Target, a DUF4258 domain-containing protein from Gimesia (possibly a single domain of it): MPTTHTAEKRVRRAEEYRTRFQTKRDPEALNWILKNRLHSGMSRNSVEKEIGEEGEFQEASKWLKATGGTFRTSDDAYRWGPDESGRSVYLIFRDDVLVNFDPKDFDLD

Starting antibody Fv: VH: EVQLVESGGGLVKPGGSLKLSCAASGFTFDDQIISWVRQSPEKRLEWVAEVNLGKNSIYYPDTLTGRFTISRDNAKNTLYLEMTSLRSEDTAMYYCASDYEGKDYWGQGTLVTVSA VL: DIVMTQSPSSLAVSVGEKVTMSCRSSQSIGIIVGGKLLLAWFQQKPGQSPKMLIYWASTRYSGVPDRFTGSGSGTDFTLTISSVQAEDLAVYYCKQLGPPQTFGGGTKLEIK

Structure prediction before any mutation:
Amino acid sequence: MPTTHTAEKRVRRAEEYRTRFQTKRDPEALNWILKNRLHSGMSRNSVEKEIGEEGEFQEASKWLKATGGTFRTSDDAYRWGPDESGRSVYLIFRDDVLVNFDPKDFDLD
Amino acid sequence: EVQLVESGGGLVKPGGSLKLSCAASGFTFDDQIISWVRQSPEKRLEWVAEVNLGKNSIYYPDTLTGRFTISRDNAKNTLYLEMTSLRSEDTAMYYCASDYEGKDYWGQGTLVTVSA
Amino acid sequence: DIVMTQSPSSLAVSVGEKVTMSCRSSQSIGIIVGGKLLLAWFQQKPGQSPKMLIYWASTRYSGVPDRFTGSGSGTDFTLTISSVQAEDLAVYYCKQLGPPQTFGGGTKLEIK
């Protein structure tokens, strides 16, 4: 469990990274937010607040499957990006809730 | 077994129209995403449209918007691609394709030739 | 639109040889929840419609032999056939799966 001091550092870093993504489309900033601030079960509104901007709705695609291979035709996809490197990230929502999200998939080592 | 069968292709003059059919069997039609893909004589593949039958939503490339229109007949489990103002570059084999239960299905295609 | 460039345009090999073909995108390929890359490979044998081989860059489609391996990330992707068989004669296409979906120009594999 992080200490109070460590939690305060994460809040300041989250604000810094939101600004860096907003102003510079910084790929490391977006990945940090995805890894450290998001979890499965968040509402879309909460996800947008953490990233610092609304996602762009995307038409359904059979290949935008959530982890575990259970993409429903009723699911919604939202895109963030492109970032400075040209990469976009798609997040999947079922009944307006982030599904099958694993923050480990966004490690940049 | 899932099957997709395209029909309605043929020879047409520039400026003409054709209505292609994609007849689907072996799955619940209303809970599918079906794509139209075309292949030019030069063997280039191009995505033409994607239809989410569950949401009733359709996506086209910007370059095809306004000329190609999707409609459906749920009683016949059939998706239609109406093409208007046809041009020589629309000459292609037209396929429909779907993912059902993690499996990729393609029809055998229907040939459209646009020639004066 | 993301331009997908495949190389070589064609190649010929003998049965049992290893084949590697390349697909490069004009932009980094997007990812989905779970870190899956939006990149697929298709096989089209003569006179047939395309069939999926690989999706999410490296996941084999159902029924695809394990001699087919997809790899890569970012802008550089590879399809490898570890020991080519006669039935592998086909054109191989990569496809990025984000909208609008775009295909590469294909690599034709011939058997000597």

Binder residues are marked VH or VL and numbered sequentially along each chain; unmarked residues belong to the target. At the start, VH lies against E59, A60, K62 and the T73–D76 stretch. VL meets the helical W63 and L64, and runs alongside the G86–Y90 loop and strand. All structures and binding outcomes here are computed, and none has been measured.

Each variant is compared with the reference, the best design up to that point.

## Variant 1

VH I58S + VL L38V is predicted to be neutral. VH position 58 has no steady target contact with either side chain. VL L38 rests against L64 and Y90, whereas the shorter valine only grazes them. New contacts from VL I32 to Y90 and VL A40 to W63 may compensate. The starting design remains the reference.

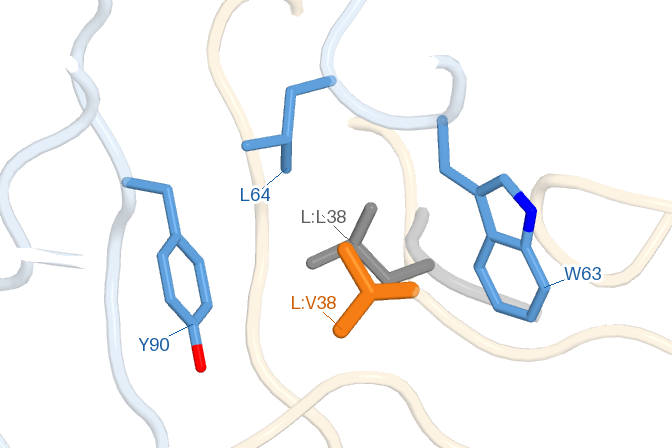
VL L38V beside W63, L64 and Y90, with the old side chain gray, the new one orange and target residues blue. The close-ups each come from a single predicted structure, whose polar contacts are dashed; a bond that most other predictions lack is treated as absent in the text.

## Variant 2

With VH G54N + VL S28T, the modelled interaction is essentially unchanged. The asparagine lies against T73 and S74, where glycine hardly reached T73. VL T28 keeps the R87 contact and trades G86 for a hydrogen bond to the S85 backbone. The pose shifts, however, and VL loses some packing on W63 and L64. Gains and losses appear to cancel, and neither substitution is kept.

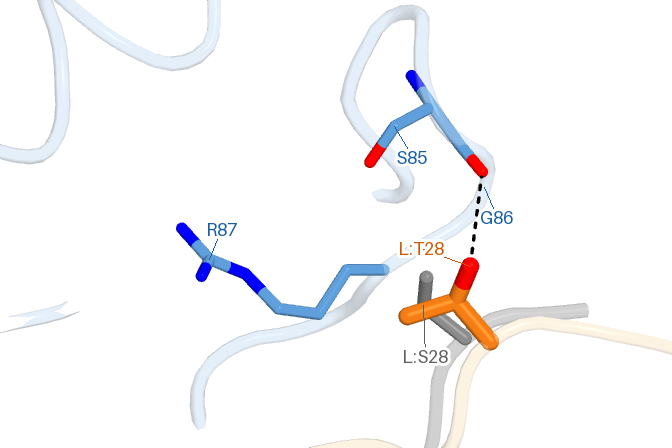
VL S28T with S85, G86 and R87.

## Variant 3

VH G54S + VL G98L is expected to enhance affinity. In CDR-H2, the small serine hydrogen-bonds to the T73 side chain and the backbone of T73 and S74. In CDR-L3, leucine packs against Q58, L64 and Y90, adding nonpolar surface where glycine only brushed Y90.

Either substitution could be responsible, and together they seem to outweigh the loss of VL V33's contacts with Y90, L91 and N100. Both enter the reference.

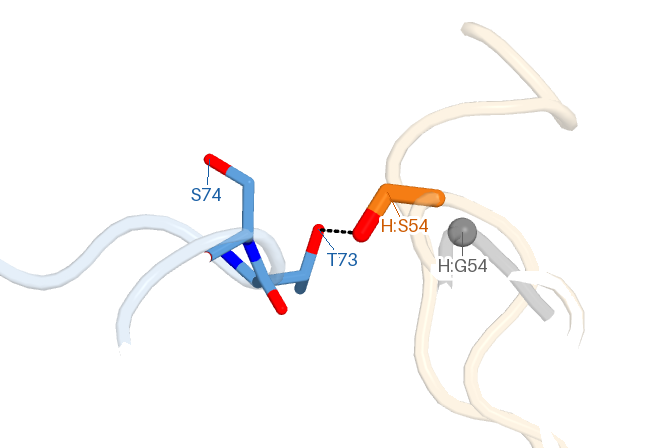
VH G54S with T73 and S74.

## Variant 4

The modelled interface improves with VL I32Y + VL Q101D. VL I32, in CDR-L1, offered only a backbone hydrogen bond with S88. Tyrosine keeps it and settles among L30, N31, L34, D83, R87, S88, V89 and F106, hydrogen-bonding to D83 and the P27 backbone. A ring tipped with a hydroxyl suits this mix of nonpolar surface and polar partners. VL G30 also gains a backbone bond with S88.

VL position 101 has no steady contact before or after, so the tyrosine is the likelier cause, though it is not tested alone. Both are carried forward.

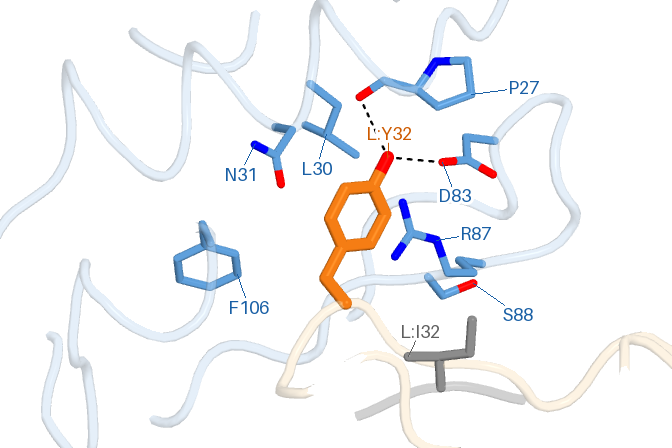
VL I32Y among P27, L30, N31, D83, R87, S88 and F106, with the old binder laid onto the new pose.

## Variant 5

VH I58A + VL I31T is disfavored by the calculation. VH position 58 again stays clear of the target. VL I31 covers L64 and Y90, while the smaller, more polar threonine reaches only Y90. Next door, VL Y32 loses N31 and its bond to P27, and VH Y59 loses its bond to E59. The isoleucine may help hold CDR-L1 in place. The reference stays.

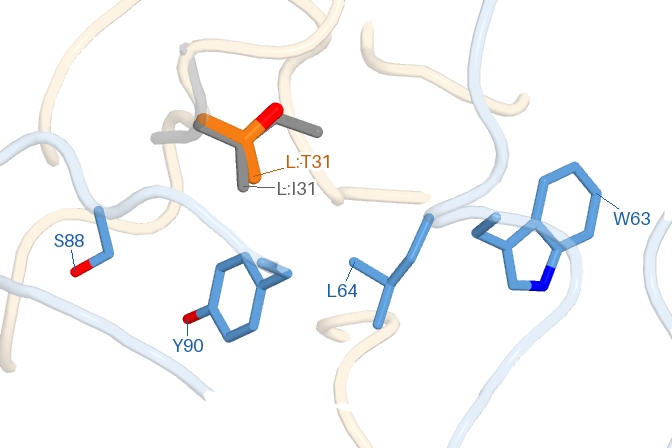
VL I31T near W63, L64, S88 and Y90.

## Variant 6

For VL Y32H + VL P99H, the modelled interaction gets much weaker. VL H32 leaves the tyrosine's pocket and touches L64 instead, and the backbone bonds from VL positions 30 and 32 to S88 disappear. VL H99 retains proline's contacts with Q58 and E59 but loses S61. The vacated pocket is probably the larger cost, and the pair is dropped.

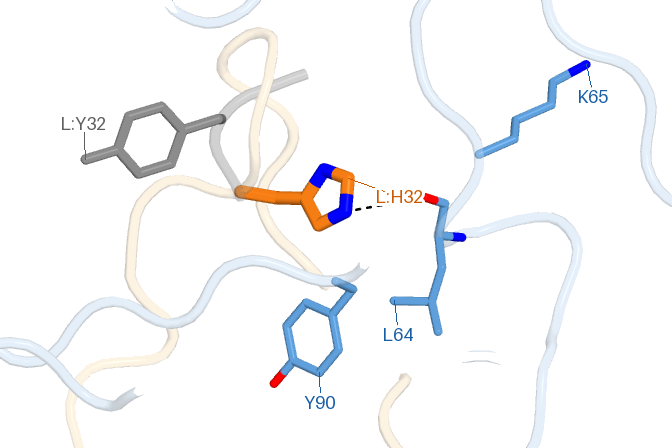
VL Y32H with L64, K65 and Y90, the old binder laid onto the new pose.

## Variant 7

VH S54Y + VL Y32W is expected to reduce affinity. VH Y54 still lies on T73 and S74 but lacks serine's hydrogen bond to T73. VL W32 holds on to R87, F106 and the S88 backbone, yet loses the rest of the pocket, including the bonds to P27 and D83. Larger rings apparently do not replace well-placed hydroxyls here. Neither is kept.

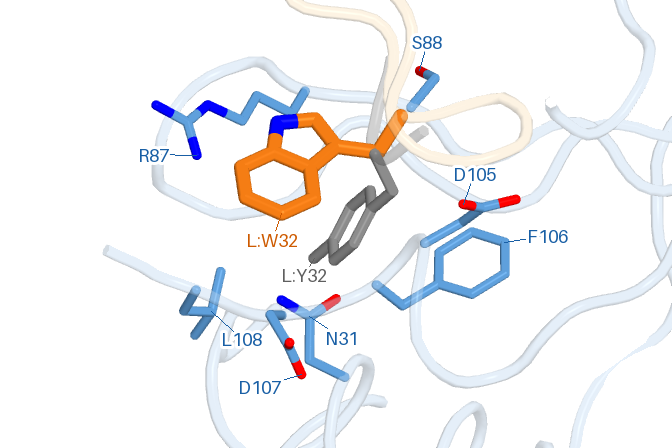
VL Y32W near N31, R87, S88 and D105–L108.

## Variant 8

The modelled interface deteriorates sharply with VL I31L + VL V33I + VL L97F. VL L31 gives up L64 and Y90 and only skims S88, while VL I33 moves from D105 to L64, Y90 and I92. VL Y32 loses P27 and L30. VL F97 contacts W63, as leucine did.

The CDR-L1 substitutions are chemically mild but seem to rearrange the loop, although VL L97F may also contribute. The reference is unchanged.

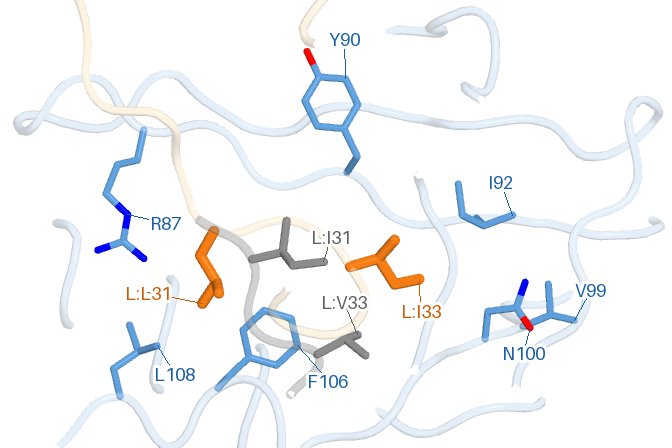
VL V33I and VL I31L with R87, Y90, I92 and F106, the old binder laid onto the new pose.

## Variant 9

VL Y32F + VL W56R is predicted to be strongly deleterious. Phenylalanine, lacking the hydroxyl, abandons the pocket for L64. In CDR-L2, VL W56 packs against W63 and hydrogen-bonds to its backbone, whereas arginine finds no steady partner. Both aromatic anchors are lost together, so their costs cannot be separated. The variant is set aside.

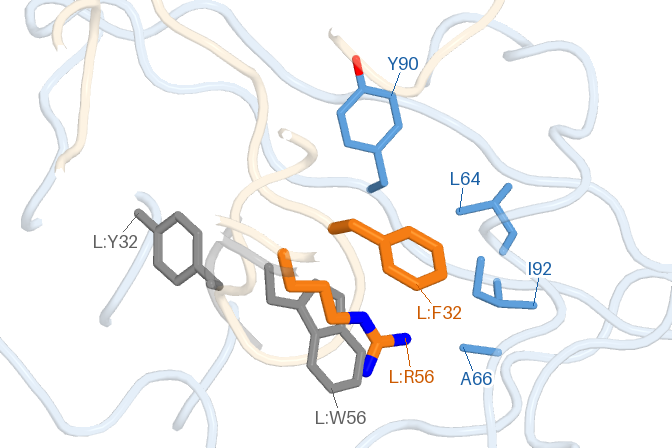
VL Y32F and VL W56R with L64, A66, Y90 and I92, the old binder laid onto the new pose.

## Variant 10

The calculation strongly disfavors VH D99N + VL Y55D. VH D99, in CDR-H3, forms a salt bridge with K62; the uncharged asparagine cannot, and lies against K65 and A66. Framework residue VL Y55 packs on W63, but aspartate merely grazes A66 and T67. The binder adopts a different pose, plausibly because it loses both a charge pair and an aromatic contact. Neither substitution is retained.

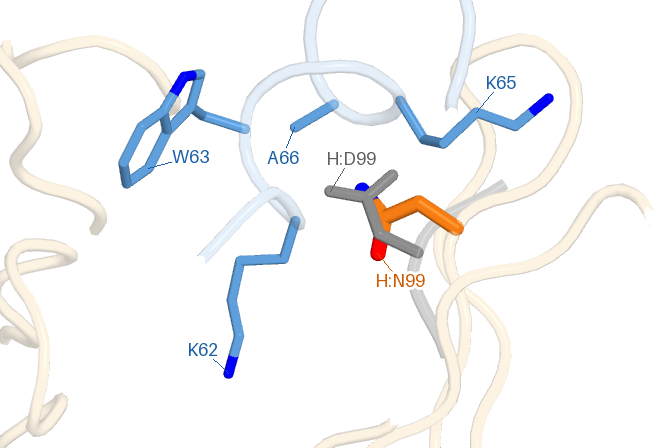
VH D99N near K62, W63, K65 and A66.

## Variant 11

VH Y59R + VL L97F makes the modelled interaction much weaker. Arginine touches E59 but loses tyrosine's hydrogen bond and forms no salt bridge, despite the opposite charges. VL F97 still contacts W63.

As in variant 8, VL Y32 loses P27 and L30, and here VL G30 also lets go of S88. The shared phenylalanine may disturb CDR-L1 indirectly, but the local contacts do not explain so large a drop. The reference holds.

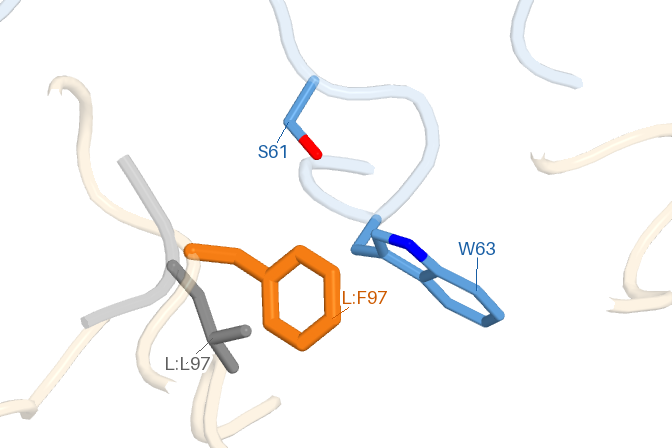
VL L97F with S61 and W63.

## Variant 12

VH S54L + VH G102R + VL L97G is expected to reduce affinity substantially. VH L54 keeps the packing on T73 and S74 but cannot supply serine's hydrogen bond. VH R102 reaches G68 and G69, bonding to the G68 backbone, where glycine sat near K62. VL G97 has no side chain to cover W63.

The pose shifts, and VH N52, VH K55 and VH Y59 all lose their polar links to E59. The new arginine contacts seem a poor exchange, and all three substitutions are dropped.

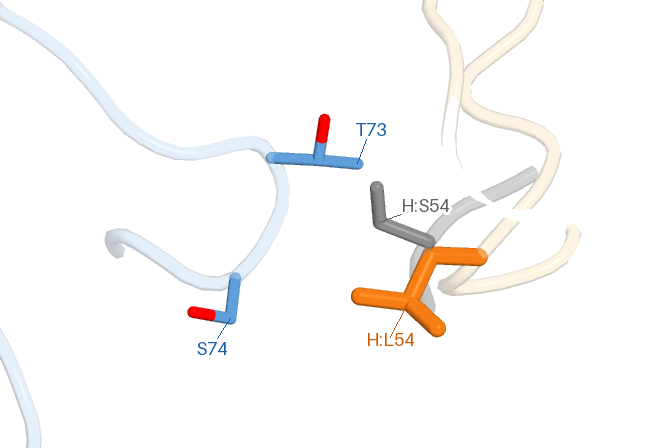
VH S54L with T73 and S74.

## Variant 13

With VH I33V + VL Y32F, the modelled interface deteriorates. Valine in CDR-H1 preserves the T73 contact. VL F32 keeps only R87, losing the bonds to P27, D83 and S88. Since the VH contact changes little, this is the clearest suggestion that the tyrosine hydroxyl seats the ring in its pocket. The reference stays.

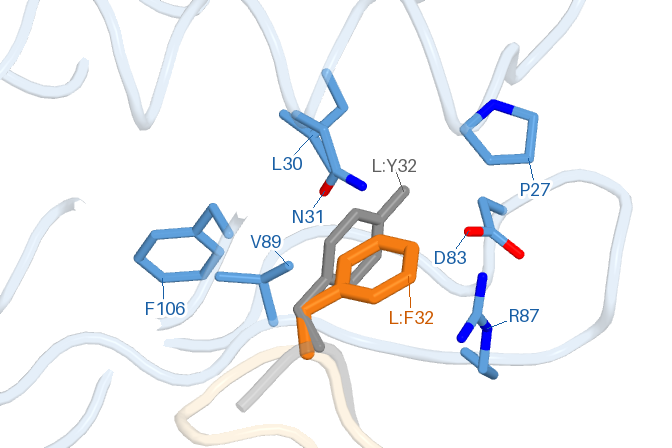
VL Y32F with P27, L30, N31, D83, R87, V89 and F106.

## Variant 14

VH N52V + VL G30S + VL W56A is predicted to be highly deleterious. VH N52 hydrogen-bonds to E59 and the T73 backbone, while the nonpolar valine simply rests on S61. VL S30 keeps the S88 backbone bond and adds one to the G86 backbone, but VL A56 loses tryptophan's hold on W63. The pose is different, probably reflecting lost anchors on both chains. None is kept.

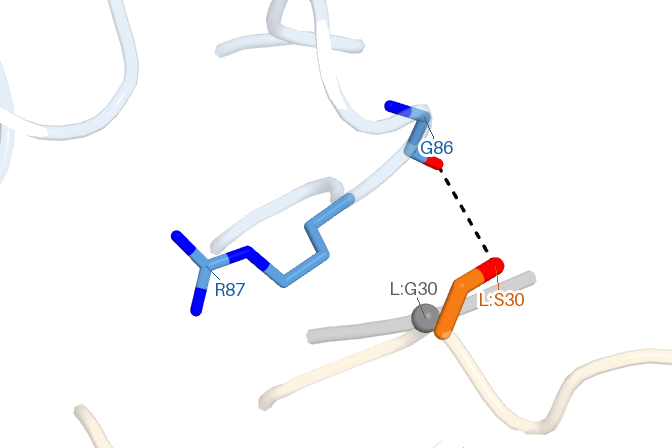
VL G30S with G86 and R87.

## Variant 15

VH Q32A + VH G102D + VL S28H is favored by the calculation. VL H28 extends serine's G86 contact to R87. VH A32 gives up a marginal touch on T73. VH D102, like glycine, scarcely reaches K62, although its negative charge may suit that lysine.

Elsewhere, VL G34 gains a backbone bond with D105, and VH S54 bonds to the backbone of T73 and S74. No single substitution can be credited, and all three are carried forward.

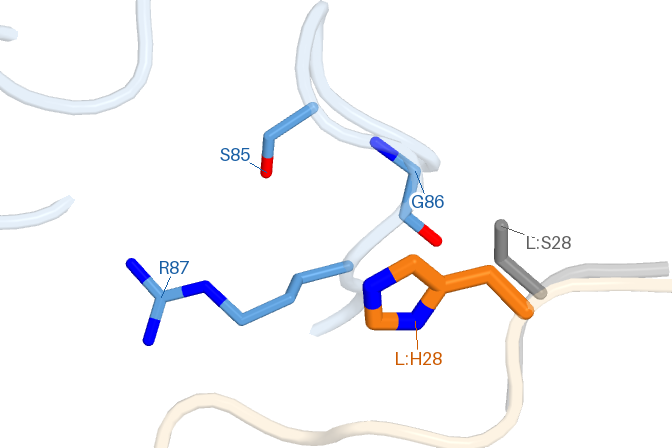
VL S28H with S85, G86 and R87.

## The final design

Variant 15 is the best overall, with a confidently modelled interface and much stronger predicted binding than the start. It carries VH Q32A + VH G54S + VH G102D + VL S28H + VL I32Y + VL G98L + VL Q101D.

Final sequences: VH: EVQLVESGGGLVKPGGSLKLSCAASGFTFDDAIISWVRQSPEKRLEWVAEVNLSKNSIYYPDTLTGRFTISRDNAKNTLYLEMTSLRSEDTAMYYCASDYEDKDYWGQGTLVTVSA VL: DIVMTQSPSSLAVSVGEKVTMSCRSSQHIGIYVGGKLLLAWFQQKPGQSPKMLIYWASTRYSGVPDRFTGSGSGTDFTLTISSVQAEDLAVYYCKQLLPPDTFGGGTKLEIK

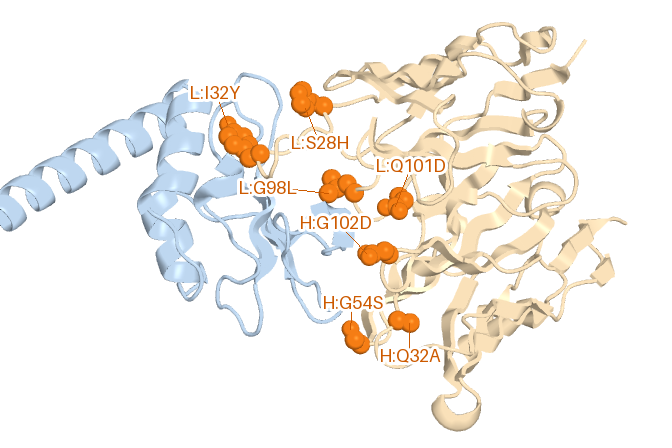
The final complex, with the target pale blue, the binder pale orange and side chains that differ from the start as orange spheres.

## What the target wants

The predictions favor tyrosine at VL position 32, packed among L30, L34, V89 and F106 and bonded to P27 and D83. Around it, they favor backbone pairing with S88, VL I31 against Y90 and VL H28 over G86 and R87. The W63, L64 and Y90 surface suits aromatic and aliphatic side chains: VL Y55, VL W56, VL L97 and VL L98.

On the VH side, the preferred chemistry is polar. Small hydrogen-bonding residues, VH N52 and VH S54, suit the T73–S74 loop. VH K55 pairs with E59 and D76, VH Y59 bonds to E59, and acidic VH D99 sits by K62.

The calculations argue against swapping VL Y32 for other aromatics, reshaping its neighbors, placing bulky hydrophobic residues at VH position 54, changing VL L97, or stripping the rings around W63. Because substitutions were always made together, each of these preferences is an inference from combined changes.